The starting design is an 80-residue minibinder that rests its second and third helices against the target, the ABC-type transporter Mla MlaB component from Leeuwenhoekiella. All structures and binding effects described here are predicted by computation, not measured.

Target sequence: MTLKFELDSDVLKLNGRFTEESIKLVEDLITAFLKSNSRIIVDLSFLNRIDVECIYFLEDLQTIQREQEKIILLRRVNNNRIFKAFKVLDLHTIFENS

Starting design: MMSAEEILKKLIEVFIELVEMLQNPEEKDKEALEKVFDRAVDYDEKFEEKTTDEALEIIMKYILKGFREVVKEYLKKIKQ

Structure prediction before any mutation:
């Protein structure tokens, strides 16, 4: 509802509030893009809020990589509070190192 | 201003609340889960700002480990 997205080249930017209501939309966008592409970058830089379910959804994306020979990279959030949410769940290591 | 011990006690209260929510899963309380999770993040952040002894840090580590497991279990039950 309050999530806004932009796709620029192979970068899917998620802006605003990522709630469980948006999981299906985000999953469909990634799946559709990867039908014709080998890589997508999901950029979380401009998120203001993320639900716990969405954090686990992002973890599950790693399974898609192995099964489909596709690359899904997660770009770290700029919001320190959201990063701490990943840290509390011990999932802060799923982001690309760059 | 809260001490490290008081912050830890508050996080334990949050964990107990989550366990109680898991024991009564007939309601789909996604909003309650997010509220409980937000409080856990807040107290973890405040705890990290404190200088404390090794014993308290070890206790905090185990509480968060338990918290993560209960959060996962609760999400599984909500999806059912």
């Amino acid at each position: 509802m309050t999530l806004k997205f932009e796709l620029d080249s192979d970068v899917l930017k998620l802006n605003g509030r990522f709630t469980e209501e948006s999981i299906k939309l985000v999953e469909d966008l990634i799946t559709a893009f990867l039908k014709s592409n080998s890589r997508i970058i999901v950029d979380l830089s401009f998120l203001n809020r993320i639900d716990v379910e969405c954090i686990y959804f992002l973890e599950d994306l790693q399974t898609i990589q192995r099964e489909q020979e596709k690359i899904i990279l997660l770009r770290r959030v700029n919001n320190n509070r959201i990063f701490k949410a990943f840290k509390v769940l011990d999932l802060h290591t799923i982001f690309e190192n760059s | 201003m809260m001490s490290a011990e008081e912050i830890l006690k508050k996080l334990i209260e949050v964990f107990i609340e989550l366990v109680e929510m898991l024991q009564n899963p007939e309601e789909k309380d996604k909003e309650a889960l997010e509220k409980v999770f937000d409080r856990a993040v807040d107290y973890d952040e405040k705890f990290e700002e404190k200088t404390t002894d090794e014993a308290l840090e070890i206790i905090m580590k185990y509480i968060l480990k338990g918290f993560r497991e209960v959060v996962k279990e609760y999400l599984k039950k909500i999806k059912q």

On binder helix 2, F37 and V41 cover a nonpolar patch formed by target V52, A85, V88 and L89. Around them, binder D38, D42 and E48 pair with the target's R49, R81, K84 and K87, while K30 pairs with its E20 and E53. On helix 3, R68 meets target residues 88 to 90, and K72 and L75 lean on target Y56. Each trial is compared with the baseline, the best design up to that point.

Q: In trial 1, is it true that F37W, D42N and K72R together would leave binding unaffected?

A: No, predicted binding drops sharply, and the baseline stays. In the baseline, binder F37 covers the nonpolar patch, D42 forms a salt bridge with target R81, and K72 touches target Y56. The variant has no reliable pose. Tryptophan may crowd the patch and asparagine gives up a charge, but the three effects cannot be separated.

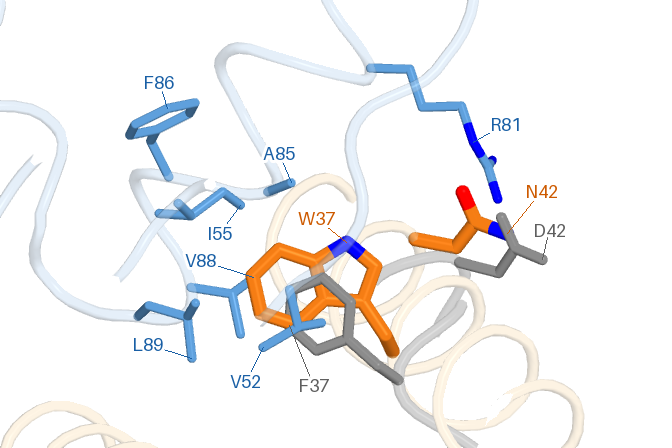
F37W and D42N near target V52, R81, A85, V88 and L89, with old side chains gray, new ones orange and target residues blue. Dashes in these pictures mark polar contacts in a single prediction; only those that persist from model to model count as bonds in the text.

Q: In trial 2, does F37I compromise binding relative to the baseline?

A: No, it is a predicted improvement and becomes the baseline. Phenylalanine touches target V52, A85, V88 and L89, whereas isoleucine touches only V52. However, binder A40 now reaches target V88, and D44 pairs with target K87. The smaller nonpolar side chain may let helix 2 settle more comfortably.

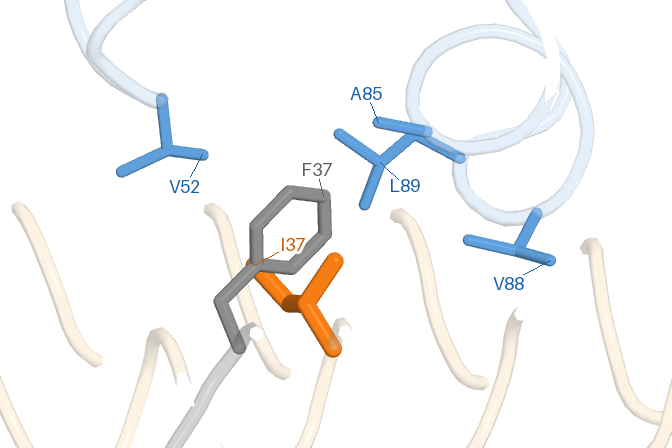
F37I with target V52, A85, V88 and L89.

Q: In trial 3, does the binder bind the target better with V41A?

A: No, the prediction is worse, so valine stays. Binder V41 lies against target R81, K84 and V88, and alanine keeps only the last two. The salt bridges from binder D42 and E45 to R81 also disappear, although E45 finds K84. Valine's extra carbons probably support the arginine where its acidic partners can reach it.

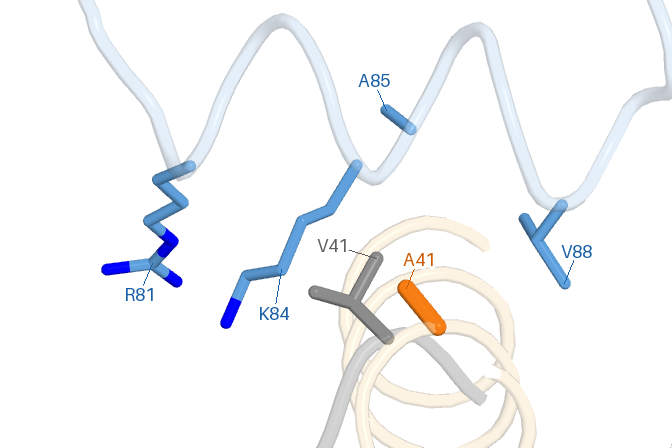
V41A with target R81, K84, A85 and V88.

Q: In trial 4, would L75Y leave binding unaffected?

A: No, computed binding falls steeply, and leucine is kept. On helix 3, L75 fits against target V52, E53 and Y56. Tyrosine loses V52, and farther along the helix binder F67 shifts from target L89 to V88 while R68 loses its backbone hydrogen bond to Y56. The long, rigid ring may push the helix out of place.

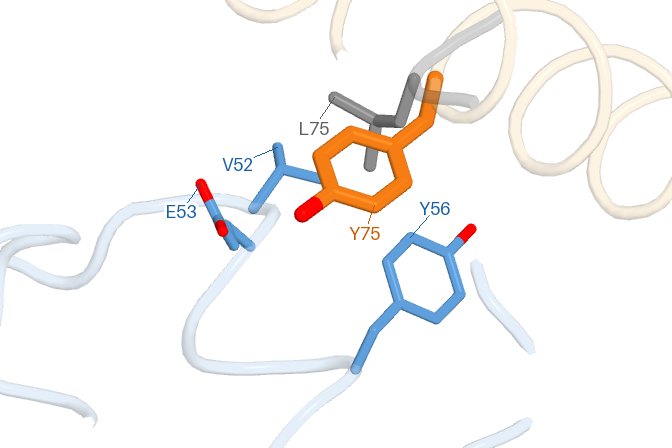
L75Y with target V52, E53 and Y56.

Q: In trial 5, does D42F compromise binding?

A: Yes, severely in the model, and it is not kept. Binder D42 forms a salt bridge with target R81, whereas phenylalanine finds no lasting partner. Binder V41 and E45 lose their hold on R81 too. The aspartate's charge seems to organize several contacts around this arginine.

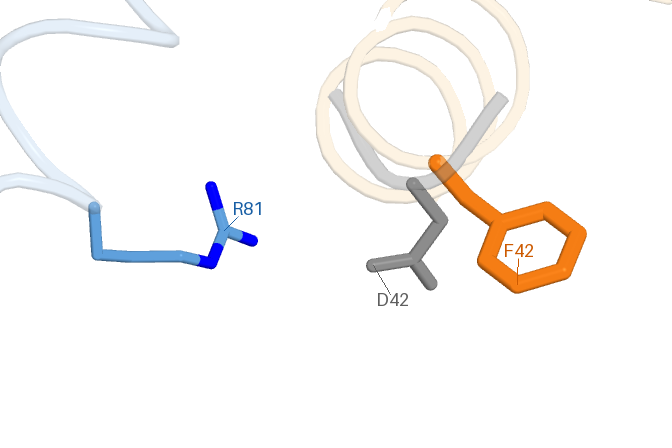
D42F with target R81.

Q: In trial 6, is binding better with V41W, D44E and L64W?

A: No, it is predicted to be far worse, and the baseline stands. Binder V41, D44 and L64 all touch target V88, and D44 also pairs with target K87. The variant cannot be placed with confidence. Two tryptophans around one valine could overfill the space, though this trial singles out no individual change.

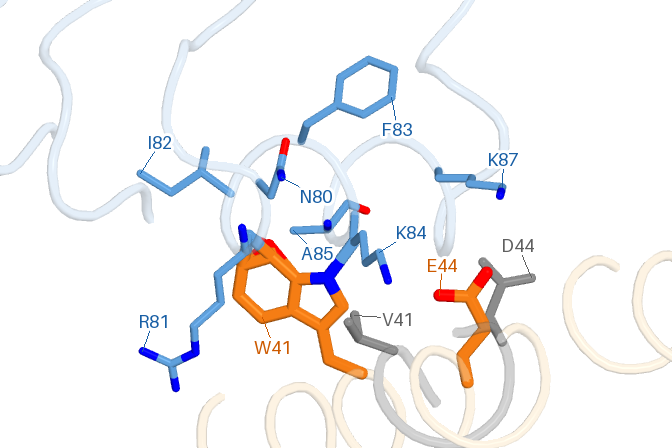
V41W and D44E near target R81, K84, A85 and K87.

Q: In trial 7, is it true that E34N and K72R would make no difference to binding?

A: No, predicted binding rises, and both are carried forward. Binder E34 sits close to the like charge of target D51. Neutral asparagine rests against D51 and hydrogen bonds to the backbone of target V52, while binder L33, I37 and V41 gain nonpolar contacts. R72 keeps the lysine's contact with target Y56 and its salt bridge with E59. Relief of repulsion is a plausible explanation, but neither change is tested alone.

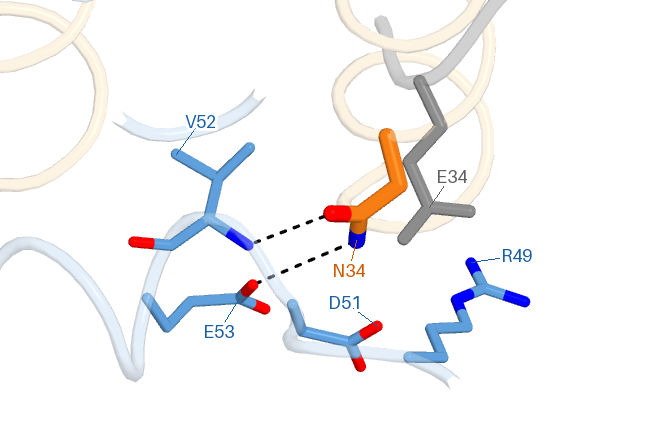
E34N with target R49, D51, V52 and E53.

Q: In trial 8, do D38N, A40N and L64A compromise binding?

A: Yes, the predicted loss is large, and none is kept. In the baseline, binder D38 has a backbone hydrogen bond with target R81, while A40 and L64 flank target V88. No dependable pose emerges for the variant. Adding a polar group on one side of V88 and shortening the side chain on the other may spoil its cover, and the charge lost at 38 could also matter.

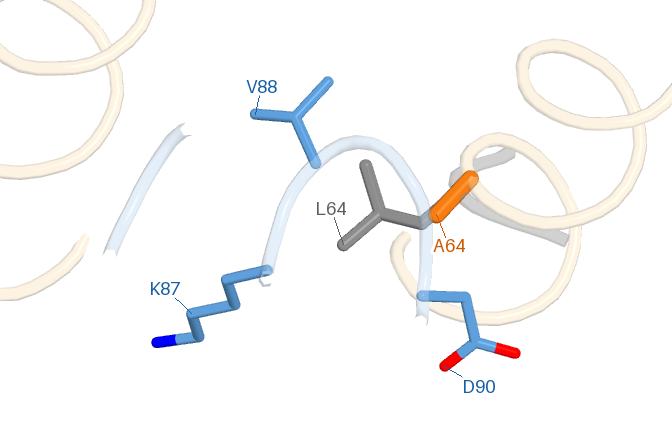
L64A with target K87, V88 and D90.

Q: In trial 9, does the binder bind better with D44E?

A: Yes, it is predicted to bind better, and this becomes the baseline. Both acids pair with target K84 and K87 and touch V88, so the local contacts do not explain the gain. Glutamate's extra reach and greater liking for helices may help. Elsewhere, binder K30 pairs with target E53 again, and N34 gains a hydrogen bond to target D51.

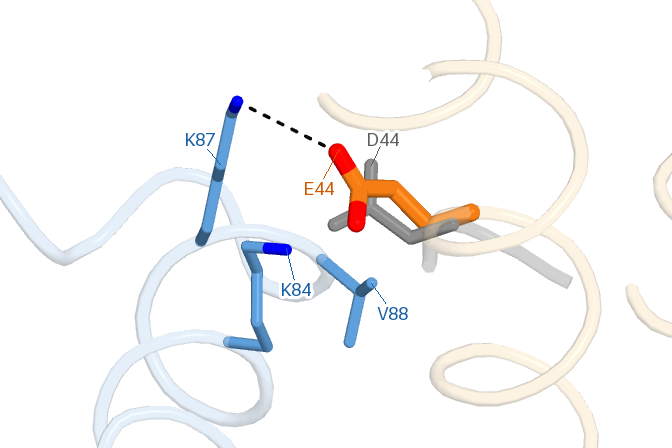
D44E with target K84, K87 and V88.

Q: In trial 10, would E44W leave binding as it is?

A: No, modelled binding drops, and glutamate stays. Tryptophan lies against target K84, K87 and V88 but cannot form the glutamate's salt bridges to the two lysines. The pairs between binder E48 and target K84, and binder K65 and target D90, also go. Bulk appears to be a poor substitute for an acid beside these positive charges.

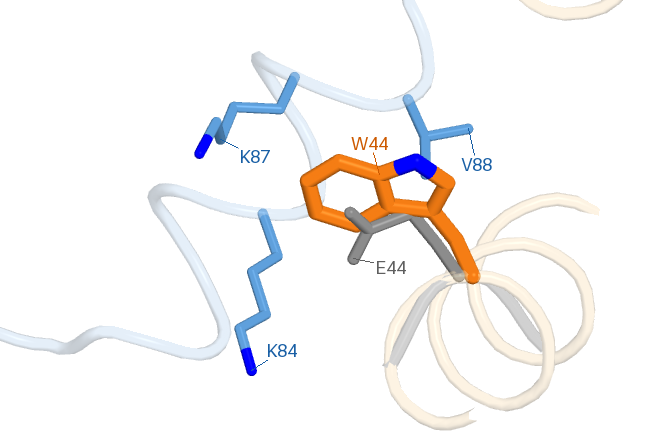
E44W with target K84, K87 and V88.

Q: In trial 11, does V41D compromise binding relative to the baseline?

A: Yes, the computed penalty is heavy, and valine remains. Binder V41 is tucked among target R81, K84, A85 and V88, and with aspartate the binder has no trustworthy pose. Although two of those neighbours are positive, burying a charge against A85 and V88 is probably costly. Together with V41A, this suggests that the position needs some nonpolar bulk.

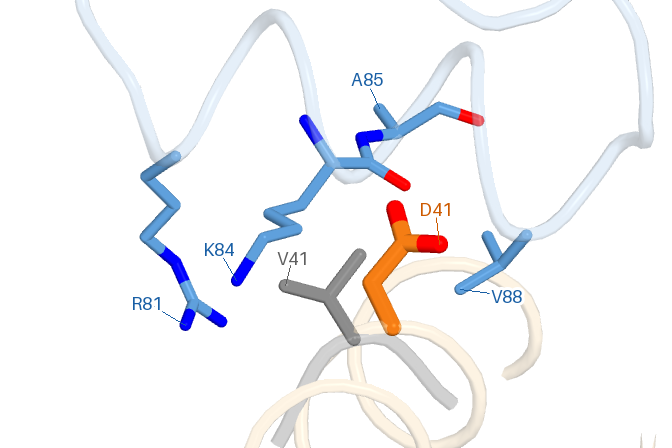
V41D laid onto the baseline's pose, with target R81, K84, A85 and V88.

Q: In trial 12, is binding better with V71S?

A: No, the prediction is about the same, so the baseline is retained. Binder V71 touches target Y56 and L89, whereas serine hydrogen bonds to Y56. Binder R72 gains a salt bridge with target D60 as R68 loses one with target D90. These exchanges may roughly cancel.

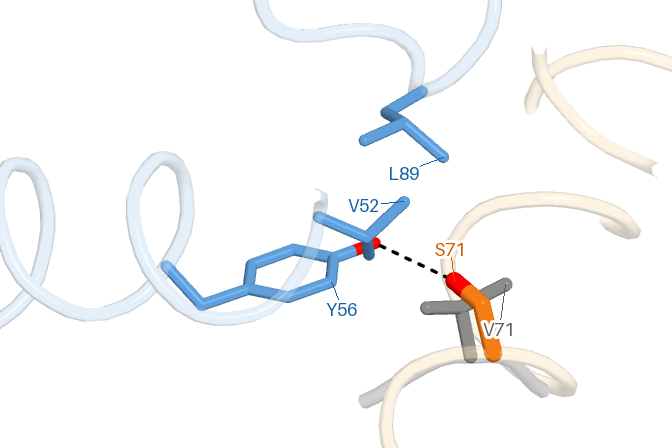
V71S with target V52, Y56 and L89.

Q: In trial 13, is it true that E45I, R68K and V71G would leave binding unaffected?

A: Yes, predicted binding is essentially unaffected, and the set is not adopted. Binder position 45 trades a salt bridge with target R81 for contact with K84. At 68, lysine gives up the arginine's bonds to target D90, pairs with E59 and lies along L89 and L91. Glycine at 71 loses L89 and only grazes Y56. The net result could conceal opposing effects.

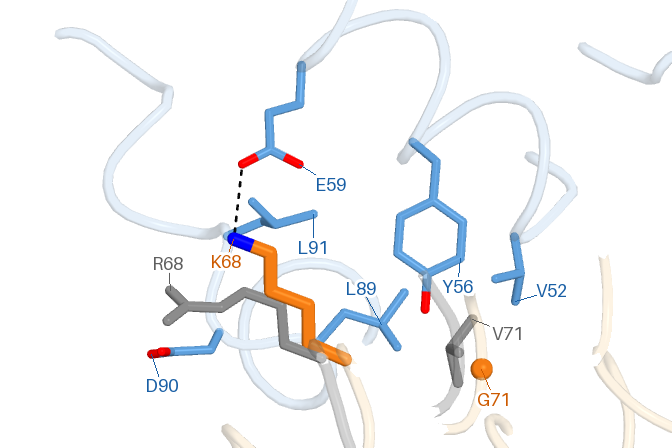
R68K and V71G with target Y56, E59, L89, D90 and L91.

Q: In trial 14, do L64N, R68K and V71G compromise binding?

A: No, they bring a predicted improvement, and all three enter the baseline. K68 and G71 behave as in trial 13. Binder N64 keeps the leucine's contact with target V88, adds a hydrogen bond to its backbone and touches D90, although binder E44 loses both lysine salt bridges. The amide may suit this exposed backbone at the patch's edge. Its advantage over trial 13 could come from N64, from keeping E45, or from both.

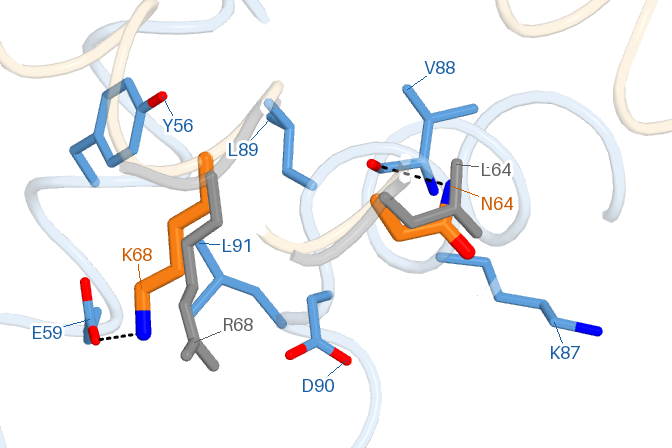
R68K and L64N with target Y56, E59, V88, L89, D90 and L91.

Q: In trial 15, does the binder bind better with F67E and K68E?

A: No, far worse by prediction, and neither is kept. Binder F67 covers target V88, while K68 pairs with target E59 and touches L89 and L91. The variant finds no convincing pose. One new acid would face a nonpolar surface and the other a like charge, so either could be responsible.

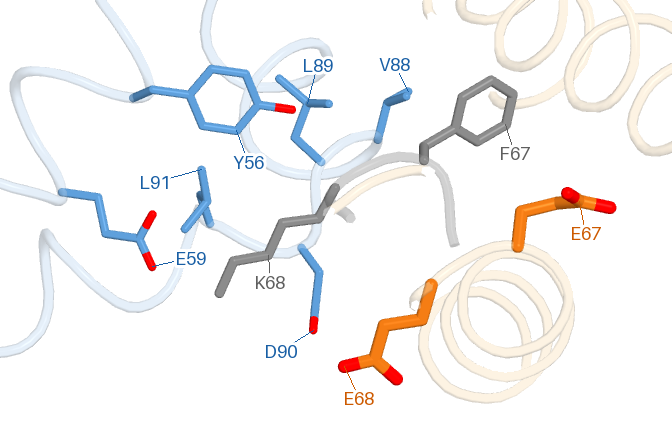
K68E and F67E laid onto the baseline's pose, with target Y56, E59, V88, L89, D90 and L91.

Q: In trial 16, would E45Y leave binding unaffected?

A: Yes, it is expected to bind about equally, and glutamate stays. Binder E45 forms a salt bridge with target R81. Tyrosine instead lies across target N80, R81 and K84, hydrogen bonding to N80 and the backbone of R81. These contacts seem to make up for the lost charge pair.

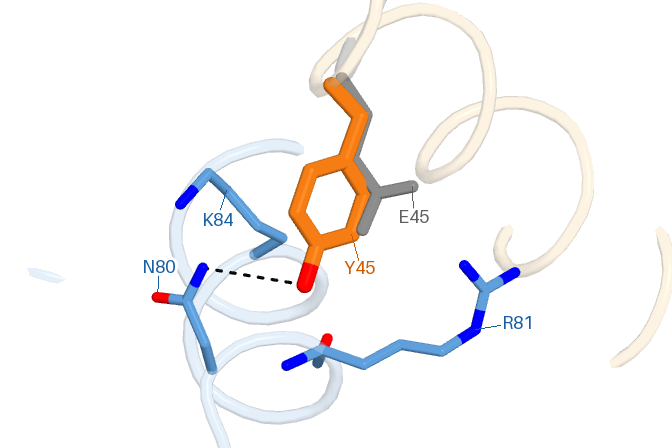
E45Y with target N80, R81 and K84.

Q: In trial 17, do K30L and N34E compromise binding?

A: No, the pair matches the baseline in the model and is not carried forward. Binder K30 pairs with target E20 and E53, whereas leucine only brushes E53. Glutamate at 34 brings back the like charge beside target D51, but keeps the hydrogen bond to the V52 backbone and rests against V52. The contacts do not fully explain this tolerance, which cautions against crediting trial 7 to charge relief alone.

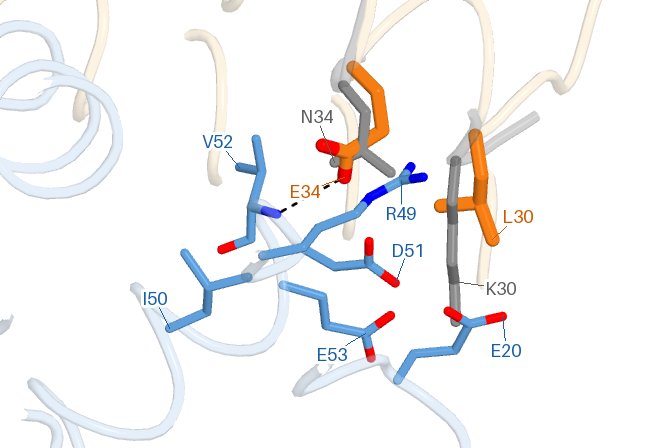
N34E and K30L with target E20, R49, D51, V52 and E53.

The best design overall comes from trial 14 and carries E34N, F37I, D44E, L64N, R68K, V71G and K72R. It is predicted to bind far better than the starting design, with a confidently modelled interface.

Final design: MMSAEEILKKLIEVFIELVEMLQNPEEKDKEALNKVIDRAVDYEEKFEEKTTDEALEIIMKYINKGFKEVGREYLKKIKQ

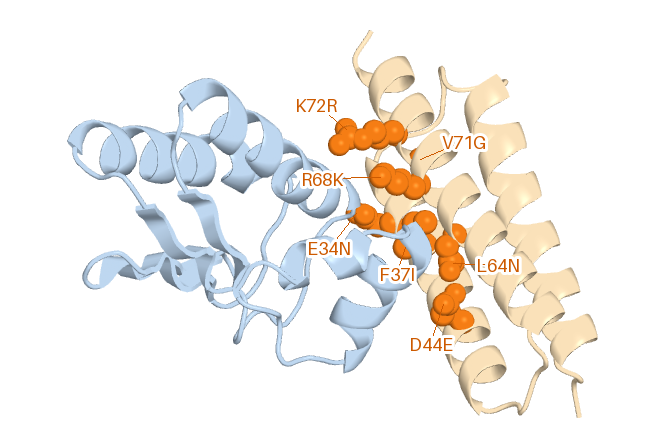
The whole final complex, with the target pale blue, the binder pale orange and side chains that differ from the start as orange spheres.

The predictions favor a binder that covers target V52, A85, V88 and L89 with closely fitting nonpolar side chains: isoleucine at binder position 37 and valine at 41, supported by A40 and F67. Leucine at 75 suits the surface by target Y56.

Around that centre, they favor an acid at binder position 42 for target R81, glutamate at 44 near K84 and K87, and positive side chains at 68 and 72 facing target E59 and D60. Asparagines at 34 and 64 bond to the target's backbone, though both arrive alongside other changes. Binder positions 30, 45 and 71 appear more forgiving.

The models argue against shrinking V41 or making it acidic, and against the aromatic replacements tried at 42, 44 and 75. On the less direct evidence of combined changes, they also disfavor crowding the central patch with tryptophans and placing acids at 67 and 68.